# Refining a nanobody against an Hpt domain protein

The starting design is a 113-residue nanobody whose three binding loops, CDR1, CDR2 and CDR3, rest against the helices of an Hpt domain-containing protein from a Bacteroidota bacterium. Every structure and outcome here comes from prediction, not from experiment.

Target sequence: MHTNLDYLRKVTESNEDMMKELIVIFKDQSLQLMDQLTGALQNKDWKAIAQLAHKAKSNVAVMGMQEMADELKKLELWAREQKNTEEYGKIIEKYKLVTQEALNELKEYLI

Starting nanobody: EVQLVESGGGVVQPGGSLRLSCVASRIILLVSDMAWYRQTPGNQRDWLATIYLFDADEYADSVKGRFTVSRDNAKNTVYLQMNSLRPEDTALYYCRDLLTGYWGQGTLVTVSS

The predicted pose of the binder on its target:
Amino acid sequence: MHTNLDYLRKVTESNEDMMKELIVIFKDQSLQLMDQLTGALQNKDWKAIAQLAHKAKSNVAVMGMQEMADELKKLELWAREQKNTEEYGKIIEKYKLVTQEALNELKEYLI
Amino acid sequence: EVQLVESGGGVVQPGGSLRLSCVASRIILLVSDMAWYRQTPGNQRDWLATIYLFDADEYADSVKGRFTVSRDNAKNTVYLQMNSLRPEDTALYYCRDLLTGYWGQGTLVTVSS
């Protein structure tokens, strides 16, 4: 399992409606970030990749996806310095795969 | 719709202190990093500080050591504590929700004798 909802339960005091709302925000942001990261990579827009990786890192961290957050932090830091650009595609594809699996784990909170 | 409301601005003497507040929705504060900026007439908005959910807060060199940020999720509020104020800190101060990119309306700080 990629997700750990301990943070959400803590900050919502286990309010189910509030948790559903936060998970919907996670889904909507994730879909936008996957597309934006793919586009930024195609355009070799390293500054955009750094900004998008930061947002993606924060988004997955809210869902307790710490391993994915650590990889996105690495992508963010590399992109700020334009280092290891040949590795960005692998991290972005892993982000898309892992996040889709996370959305499947959360489907009972989604319509 | 995201709404951000800054407050706490006013007139203060050099060397004084002010605390600015930014009230946001509860949902935004749980999932968004927040930031403070300021703007003088005719200039771009200057970044001052970022309040991260899961990382240490970050500050611009121009305010490091004088300004601090904090978050109070129970009150749906983030703060900018400004100490040792100088006339050049006179500006319109904004908070920003970094998830959506929305800005508040701003609160005016005037530092003068």

Numbering runs sequentially along each chain, without an antibody scheme. Target residues are marked as such, and all others belong to the nanobody.

In CDR1, Arg26, Ile27, Leu30 and Val31 cover a largely hydrophobic patch made of target Tyr7, Val11, Met18, Glu21, Leu22 and Val62, while Asp33 hydrogen-bonds to target His54 and Ser58. In CDR2, Phe54 lies against target Tyr7, Ala61 and Val62, and Asp55 forms a salt bridge with target Lys57. CDR3 meets target Gln29 through Leu99. Each round makes replacements in the running best and is judged against it.

## Round 1

The replacements are Val31→Ile/Tyr52→Asp/Leu99→Gln/Gly101→Asp. Val31 touches target Leu22 and Val62, Tyr52 target His54, and Leu99 target Gln29; Gly101 has no lasting contact.

Predicted affinity increases, and this becomes the running best. Gln99 hydrogen-bonds to target Gln29 and the backbone of target Lys55, whose side chain pairs with Asp101. Ile31 only grazes the target and Asp52 has no partner, so the polar CDR3 contacts are the likeliest explanation, though no replacement is isolated.

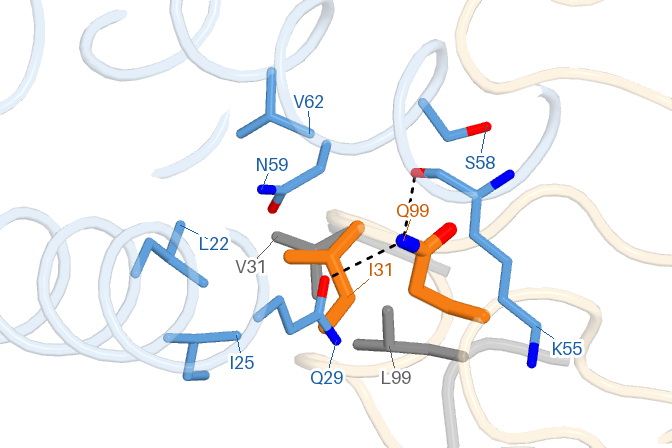
Leu99→Gln and Val31→Ile near target Leu22, Gln29, Lys55 and Val62, with old side chains gray, new ones orange and target residues blue. In every panel, a dashed line is a polar contact in that particular model; the discussion ignores those that don't recur across predictions.

## Round 2

Next comes Asp33→Asn/Thr100→Leu. Asp33 hydrogen-bonds to target His54 and Ser58 and now also pairs with target Lys57, while Thr100 has no regular partner.

The pair is predicted to be harmless, and the running best stays. Asn33 loses the salt bridge but keeps the hydrogen bonds, suggesting that the charge is dispensable. Leu100 brushes target Gln29.

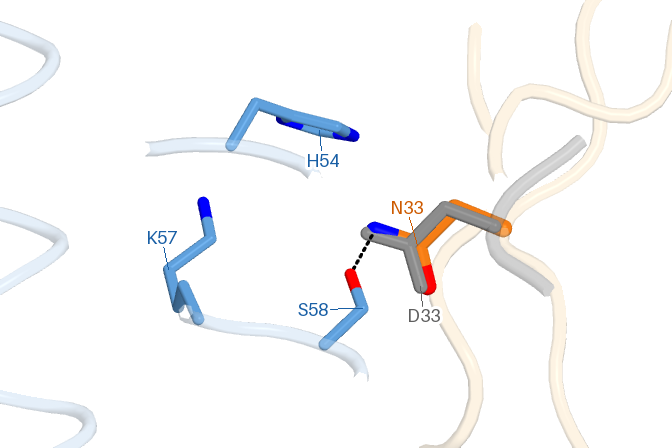
Asp33→Asn beside target His54, Lys57 and Ser58.

## Round 3

Thr100→Leu is tried alone, at a position with no lasting target contact.

Predicted affinity is about the same, so the replacement is not kept. Leu100 again just skims target Gln29, probably burying too little surface to matter.

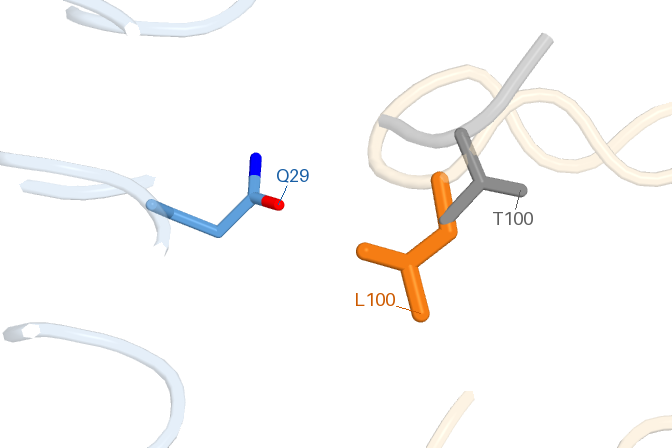
Thr100→Leu near target Gln29.

## Round 4

This round combines Arg26→Ser/Leu30→Pro/Asp33→Gly/Asp101→Ser. Arg26 grazes target Val11 and Met18, and Leu30 touches target Val11 while its backbone bonds to target Tyr7. Asp33 engages target His54, Lys57 and Ser58, and Asp101 target Lys55.

The variant badly underperforms in silico, and its position on the target becomes uncertain. Several polar anchors vanish together, and proline may distort CDR1, but the causes cannot be separated.

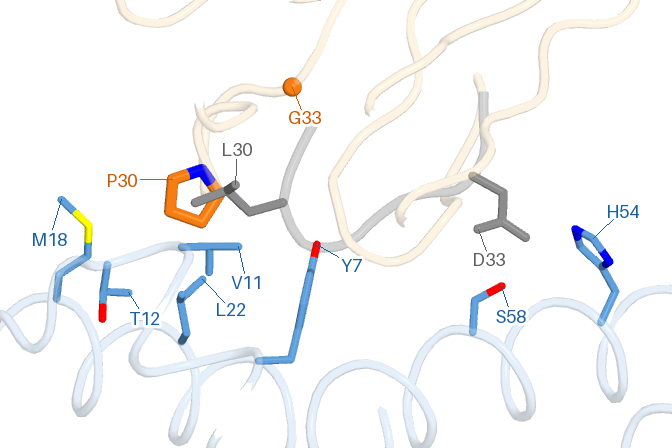
Leu30→Pro and Asp33→Gly with target Tyr7, Val11, His54 and Ser58.

## Round 5

In Asp33→Asn/Ala56→Pro, Asp33 starts out bonded to target His54, Lys57 and Ser58, while Ala56 has no regular contact.

The combination is predicted to be helpful and becomes the running best. Asn33 keeps the hydrogen bonds, Asp55 takes up target Lys57, and Ile31 and Phe54 settle against target Val62. Pro56 has no partner but may stiffen CDR2. Asn33 brought no gain in round 2, which points toward the proline without proving its role.

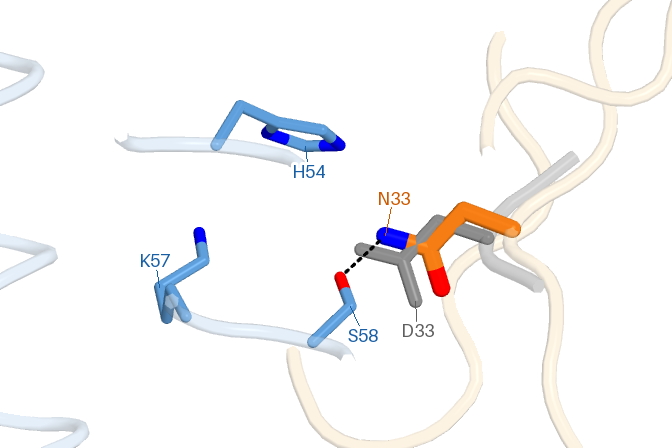
Asp33→Asn with target His54, Lys57 and Ser58.

## Round 6

Ile27→Leu/Leu53→Met alters Ile27, which lies against target Met18 and Leu22, and Leu53, which lightly touches target Tyr7 and Val62.

Predicted affinity decreases. Leu27 trades target Met18 for Glu21, and Met53 leans on target Val62. Exchanging a hydrophobic neighbor for a charged one may be the cost.

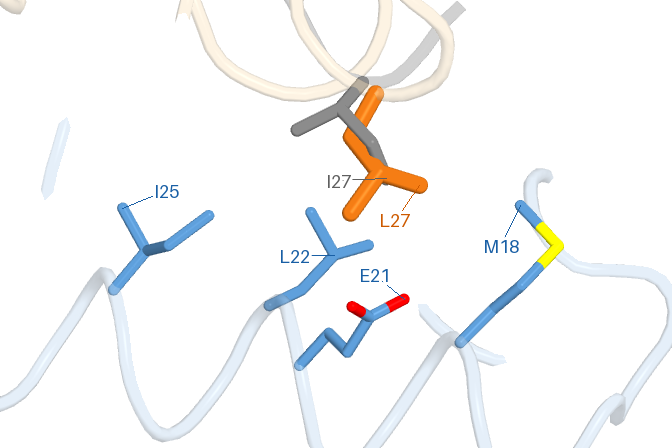
Ile27→Leu among target Met18, Glu21, Leu22 and Ile25.

## Round 7

The set is Ile31→Val/Gln99→Asn/Thr100→Phe/Asp101→Gly. Ile31 touches target Val62, Gln99 bonds to target Gln29 and Lys55, Thr100 is unengaged, and Asp101 pairs with target Lys55.

These replacements are predicted to be harmful. Val31 shifts to target Leu22 and Phe100 finds target Ile25, but the shorter Asn99 keeps only a backbone hydrogen bond with target Lys55, and Gly101 cannot form the salt bridge. The polar losses probably outweigh the new packing.

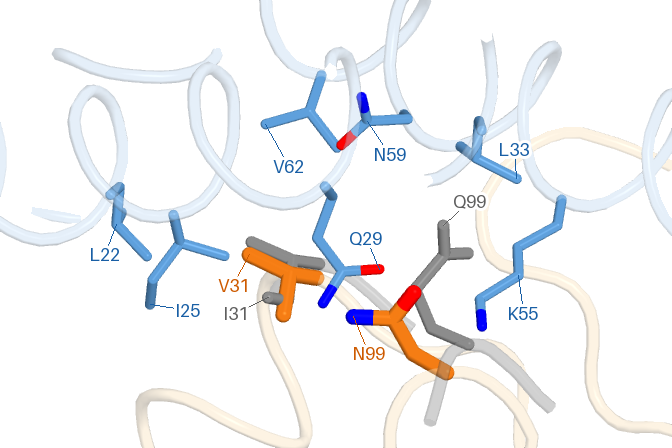
Gln99→Asn and Ile31→Val near target Leu22, Gln29, Lys55 and Val62.

## Round 8

Ile27→Leu/Leu53→Pro/Phe54→Asn/Leu98→Tyr spans all three loops. Ile27 contacts target Met18 and Leu22, and Phe54 target Tyr7, Ala61 and Val62. Leu53 grazes target Tyr7 and Val62, and Leu98 target His54 and Lys55.

Predicted affinity decreases sharply, with no reliable placement of the nanobody. Removing the aromatic ring and adding a proline beside it could plausibly undo the CDR2 contact.

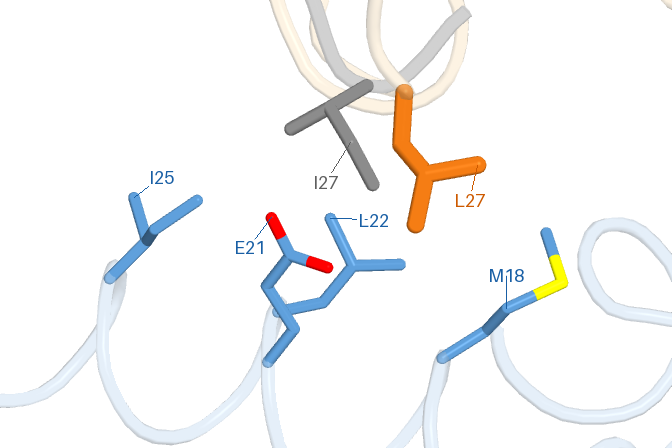
Ile27→Leu with target Met18, Glu21 and Leu22.

## Round 9

With Pro56→Gly/Gln99→Leu, the positions in play are Pro56, which has no target partner, and Gln99, bonded to target Gln29 and Lys55.

The result is predicted to be very harmful. Leu99 rests against target Gln29 and Asn59, but its side chain cannot hydrogen-bond. Gly56 remains unengaged and may loosen CDR2.

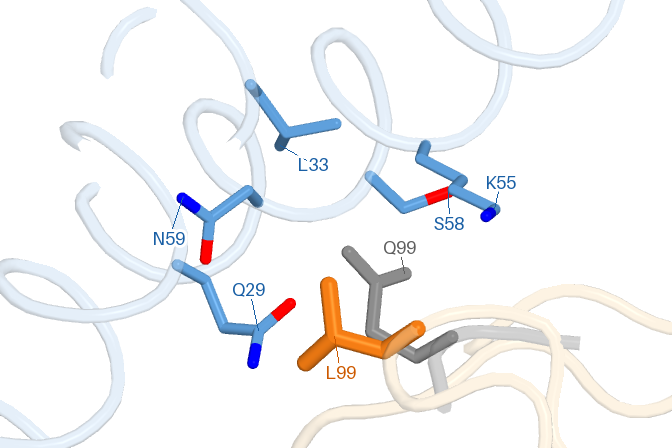
Gln99→Leu beside target Gln29, Lys55 and Asn59.

## Round 10

Leu98→Phe/Asp101→Ser changes Leu98, in light contact with target His54 and Lys55, and Asp101, the charged partner of that lysine.

This design underperforms in silico by a wide margin. Phe98 meets target His54, but Ser101 has no partner and Gln99 also lets go of target Lys55. Losing hold of the lysine is the likely cost.

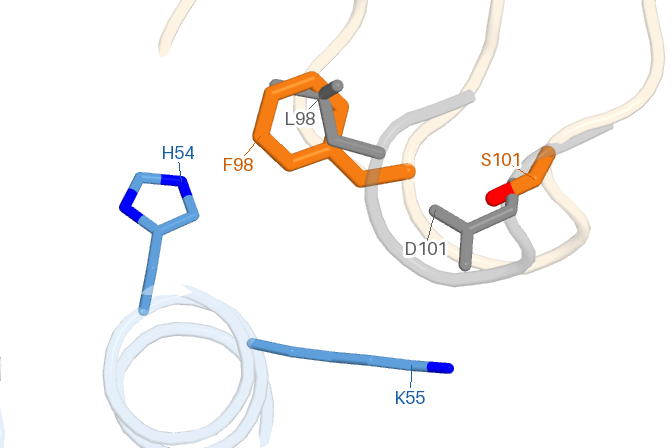
Leu98→Phe and Asp101→Ser at target His54 and Lys55.

## Round 11

Here the replacements are Ile27→Leu/Ile31→Lys/Leu53→Ile/Asp101→Ser. Ile27 touches target Met18 and Leu22, Ile31 target Val62, and Asp101 target Lys55; Leu53 skims target Tyr7 and Val62.

Predicted affinity decreases. Leu27 again swaps target Met18 for Glu21, Lys31 moves to target Ile25, and Ile53 meets target Tyr7. Ser101 offers target Lys55 only a hydrogen bond. Both that downgrade and a charge in the hydrophobic patch may contribute.

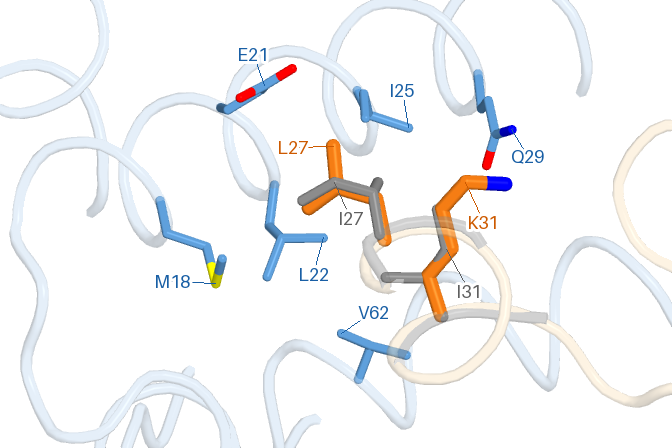
Ile27→Leu and Ile31→Lys near target Met18, Leu22, Ile25 and Val62.

## Round 12

Gln99→Asp alone replaces the residue that hydrogen-bonds to target Gln29 and the backbone of target Lys55.

A large drop in predicted affinity follows. Asp99 merely grazes target Lys55, despite their opposite charges. Like asparagine, it seems too short to reach target Gln29.

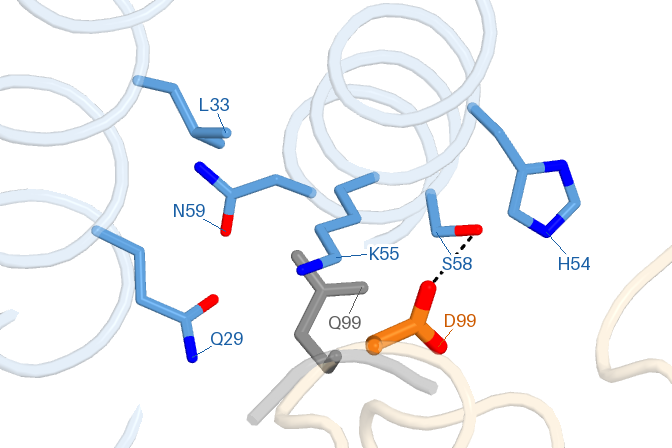
Gln99→Asp near target Gln29 and Lys55.

## Round 13

Leu53→Phe/Asp55→Glu enlarges Leu53, at the edge of target Tyr7 and Val62, and Asp55, now paired with target Lys57 and Lys73.

The pair is predicted to be strongly harmful. Glu55 keeps both salt bridges and Phe53 still brushes target Tyr7, so the contacts do not explain the loss.

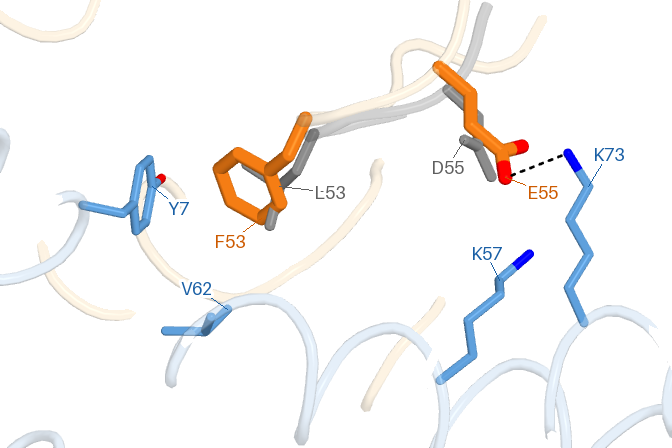
Asp55→Glu and Leu53→Phe with target Tyr7, Lys57, Val62 and Lys73.

## Round 14

Leu53→Tyr/Phe54→Ile changes neighboring residues: Leu53 grazes target Tyr7 and Val62, while Phe54 lies against both and against target Ala61.

In silico, the variant underperforms heavily. Tyr53 touches target Val62, and Ile54 touches target Ser58 and Ala61. The nanobody shifts, gaining some contacts but parting Ile27 from target Leu22 and Gln99 from target Gln29. The Phe54 ring may help set the whole orientation.

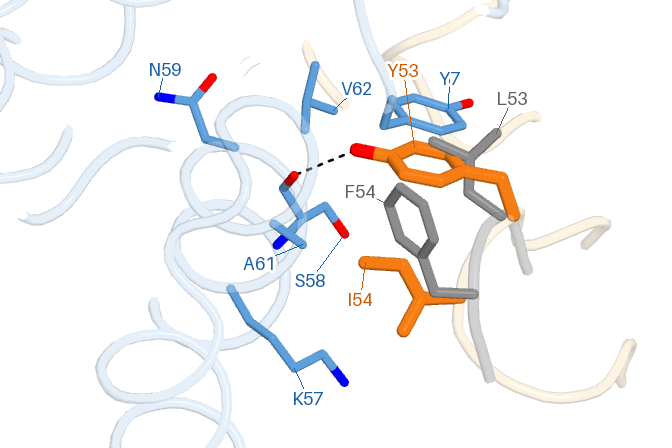
Phe54→Ile and Leu53→Tyr near target Tyr7, Ser58, Ala61 and Val62.

## Round 15

The combination is Asp55→Gly/Asp57→Thr/Gln99→Leu/Asp101→Gly. Asp55 pairs with target Lys57 and Lys73, Asp57 is unengaged, Gln99 bonds to target Gln29 and Lys55, and Asp101 pairs with target Lys55.

Predicted affinity decreases steeply. Gly55, Thr57 and Gly101 make no lasting contact, and Leu99 touches target Gln29 without hydrogen-bonding to it. Abandoning the lysine salt bridges probably accounts for much of the loss.

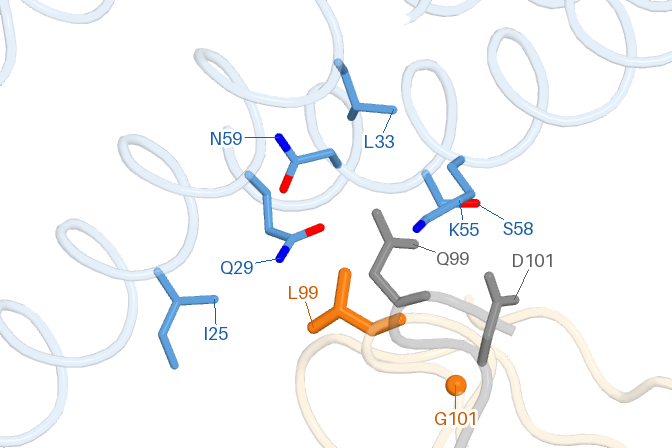
Gln99→Leu and Asp101→Gly beside target Gln29 and Lys55.

## Round 16

Gln99→Arg alone exchanges the side chain that links target Gln29 and Lys55.

It outperforms the running best in silico and takes its place. Arg99 keeps the hydrogen bond and packing with target Gln29 but releases target Lys55. Elsewhere, Ile31 gains target Leu22 and Asn33 loses target Ser58. Arginine's reach may suit this site, although the contacts alone do not explain the gain.

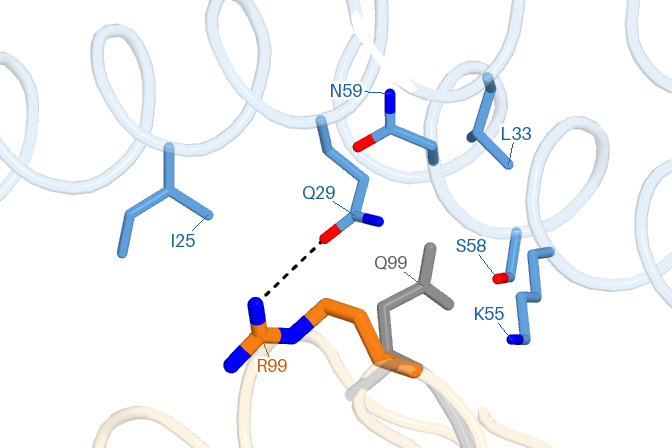
Gln99→Arg near target Ile25, Gln29 and Lys55.

## What the predictions favor

The best design comes from round 16 and far outperforms the start in silico, with a confidently modelled interface. It carries Val31→Ile/Asp33→Asn/Tyr52→Asp/Ala56→Pro/Leu99→Arg/Gly101→Asp.

Final nanobody: EVQLVESGGGVVQPGGSLRLSCVASRIILLISNMAWYRQTPGNQRDWLATIDLFDPDEYADSVKGRFTVSRDNAKNTVYLQMNSLRPEDTALYYCRDLRTDYWGQGTLVTVSS

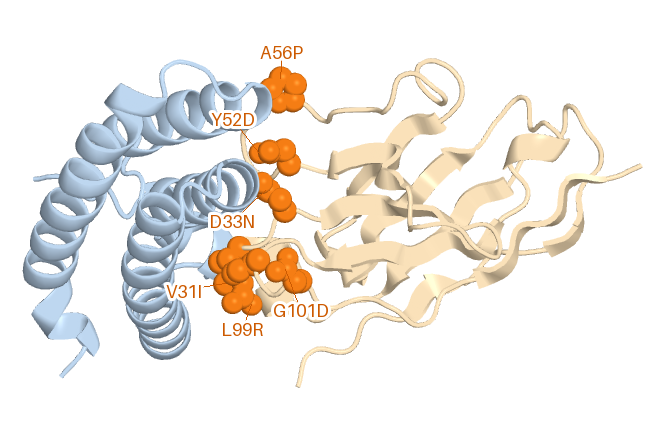
The final complex, with the target pale blue, the nanobody pale orange and side chains that differ from the start as orange spheres.

The predictions favor nonpolar cover for the target's hydrophobic patch: Leu30 on target Val11, Ile27 and Ile31 around target Leu22, and aromatic Phe54 against target Tyr7, Ala61 and Val62. Nearby basic residues suit acidic partners, with Asp55 at target Lys57 and Lys73, Asp101 at target Lys55, and the unchanged Glu58 at target Arg80.

Position 99 does best with a long hydrogen-bonding side chain that reaches target Gln29, arginine ahead of glutamine. Neutral Asn33 suffices for target His54, and Pro56 may support CDR2 indirectly.

The clearest thing to avoid is aspartate at 99. Variants also fare worse with leucine or asparagine there, with leucine at 27, or without Leu53, Phe54, Asp55 or Asp101, though these changes were only tested alongside others.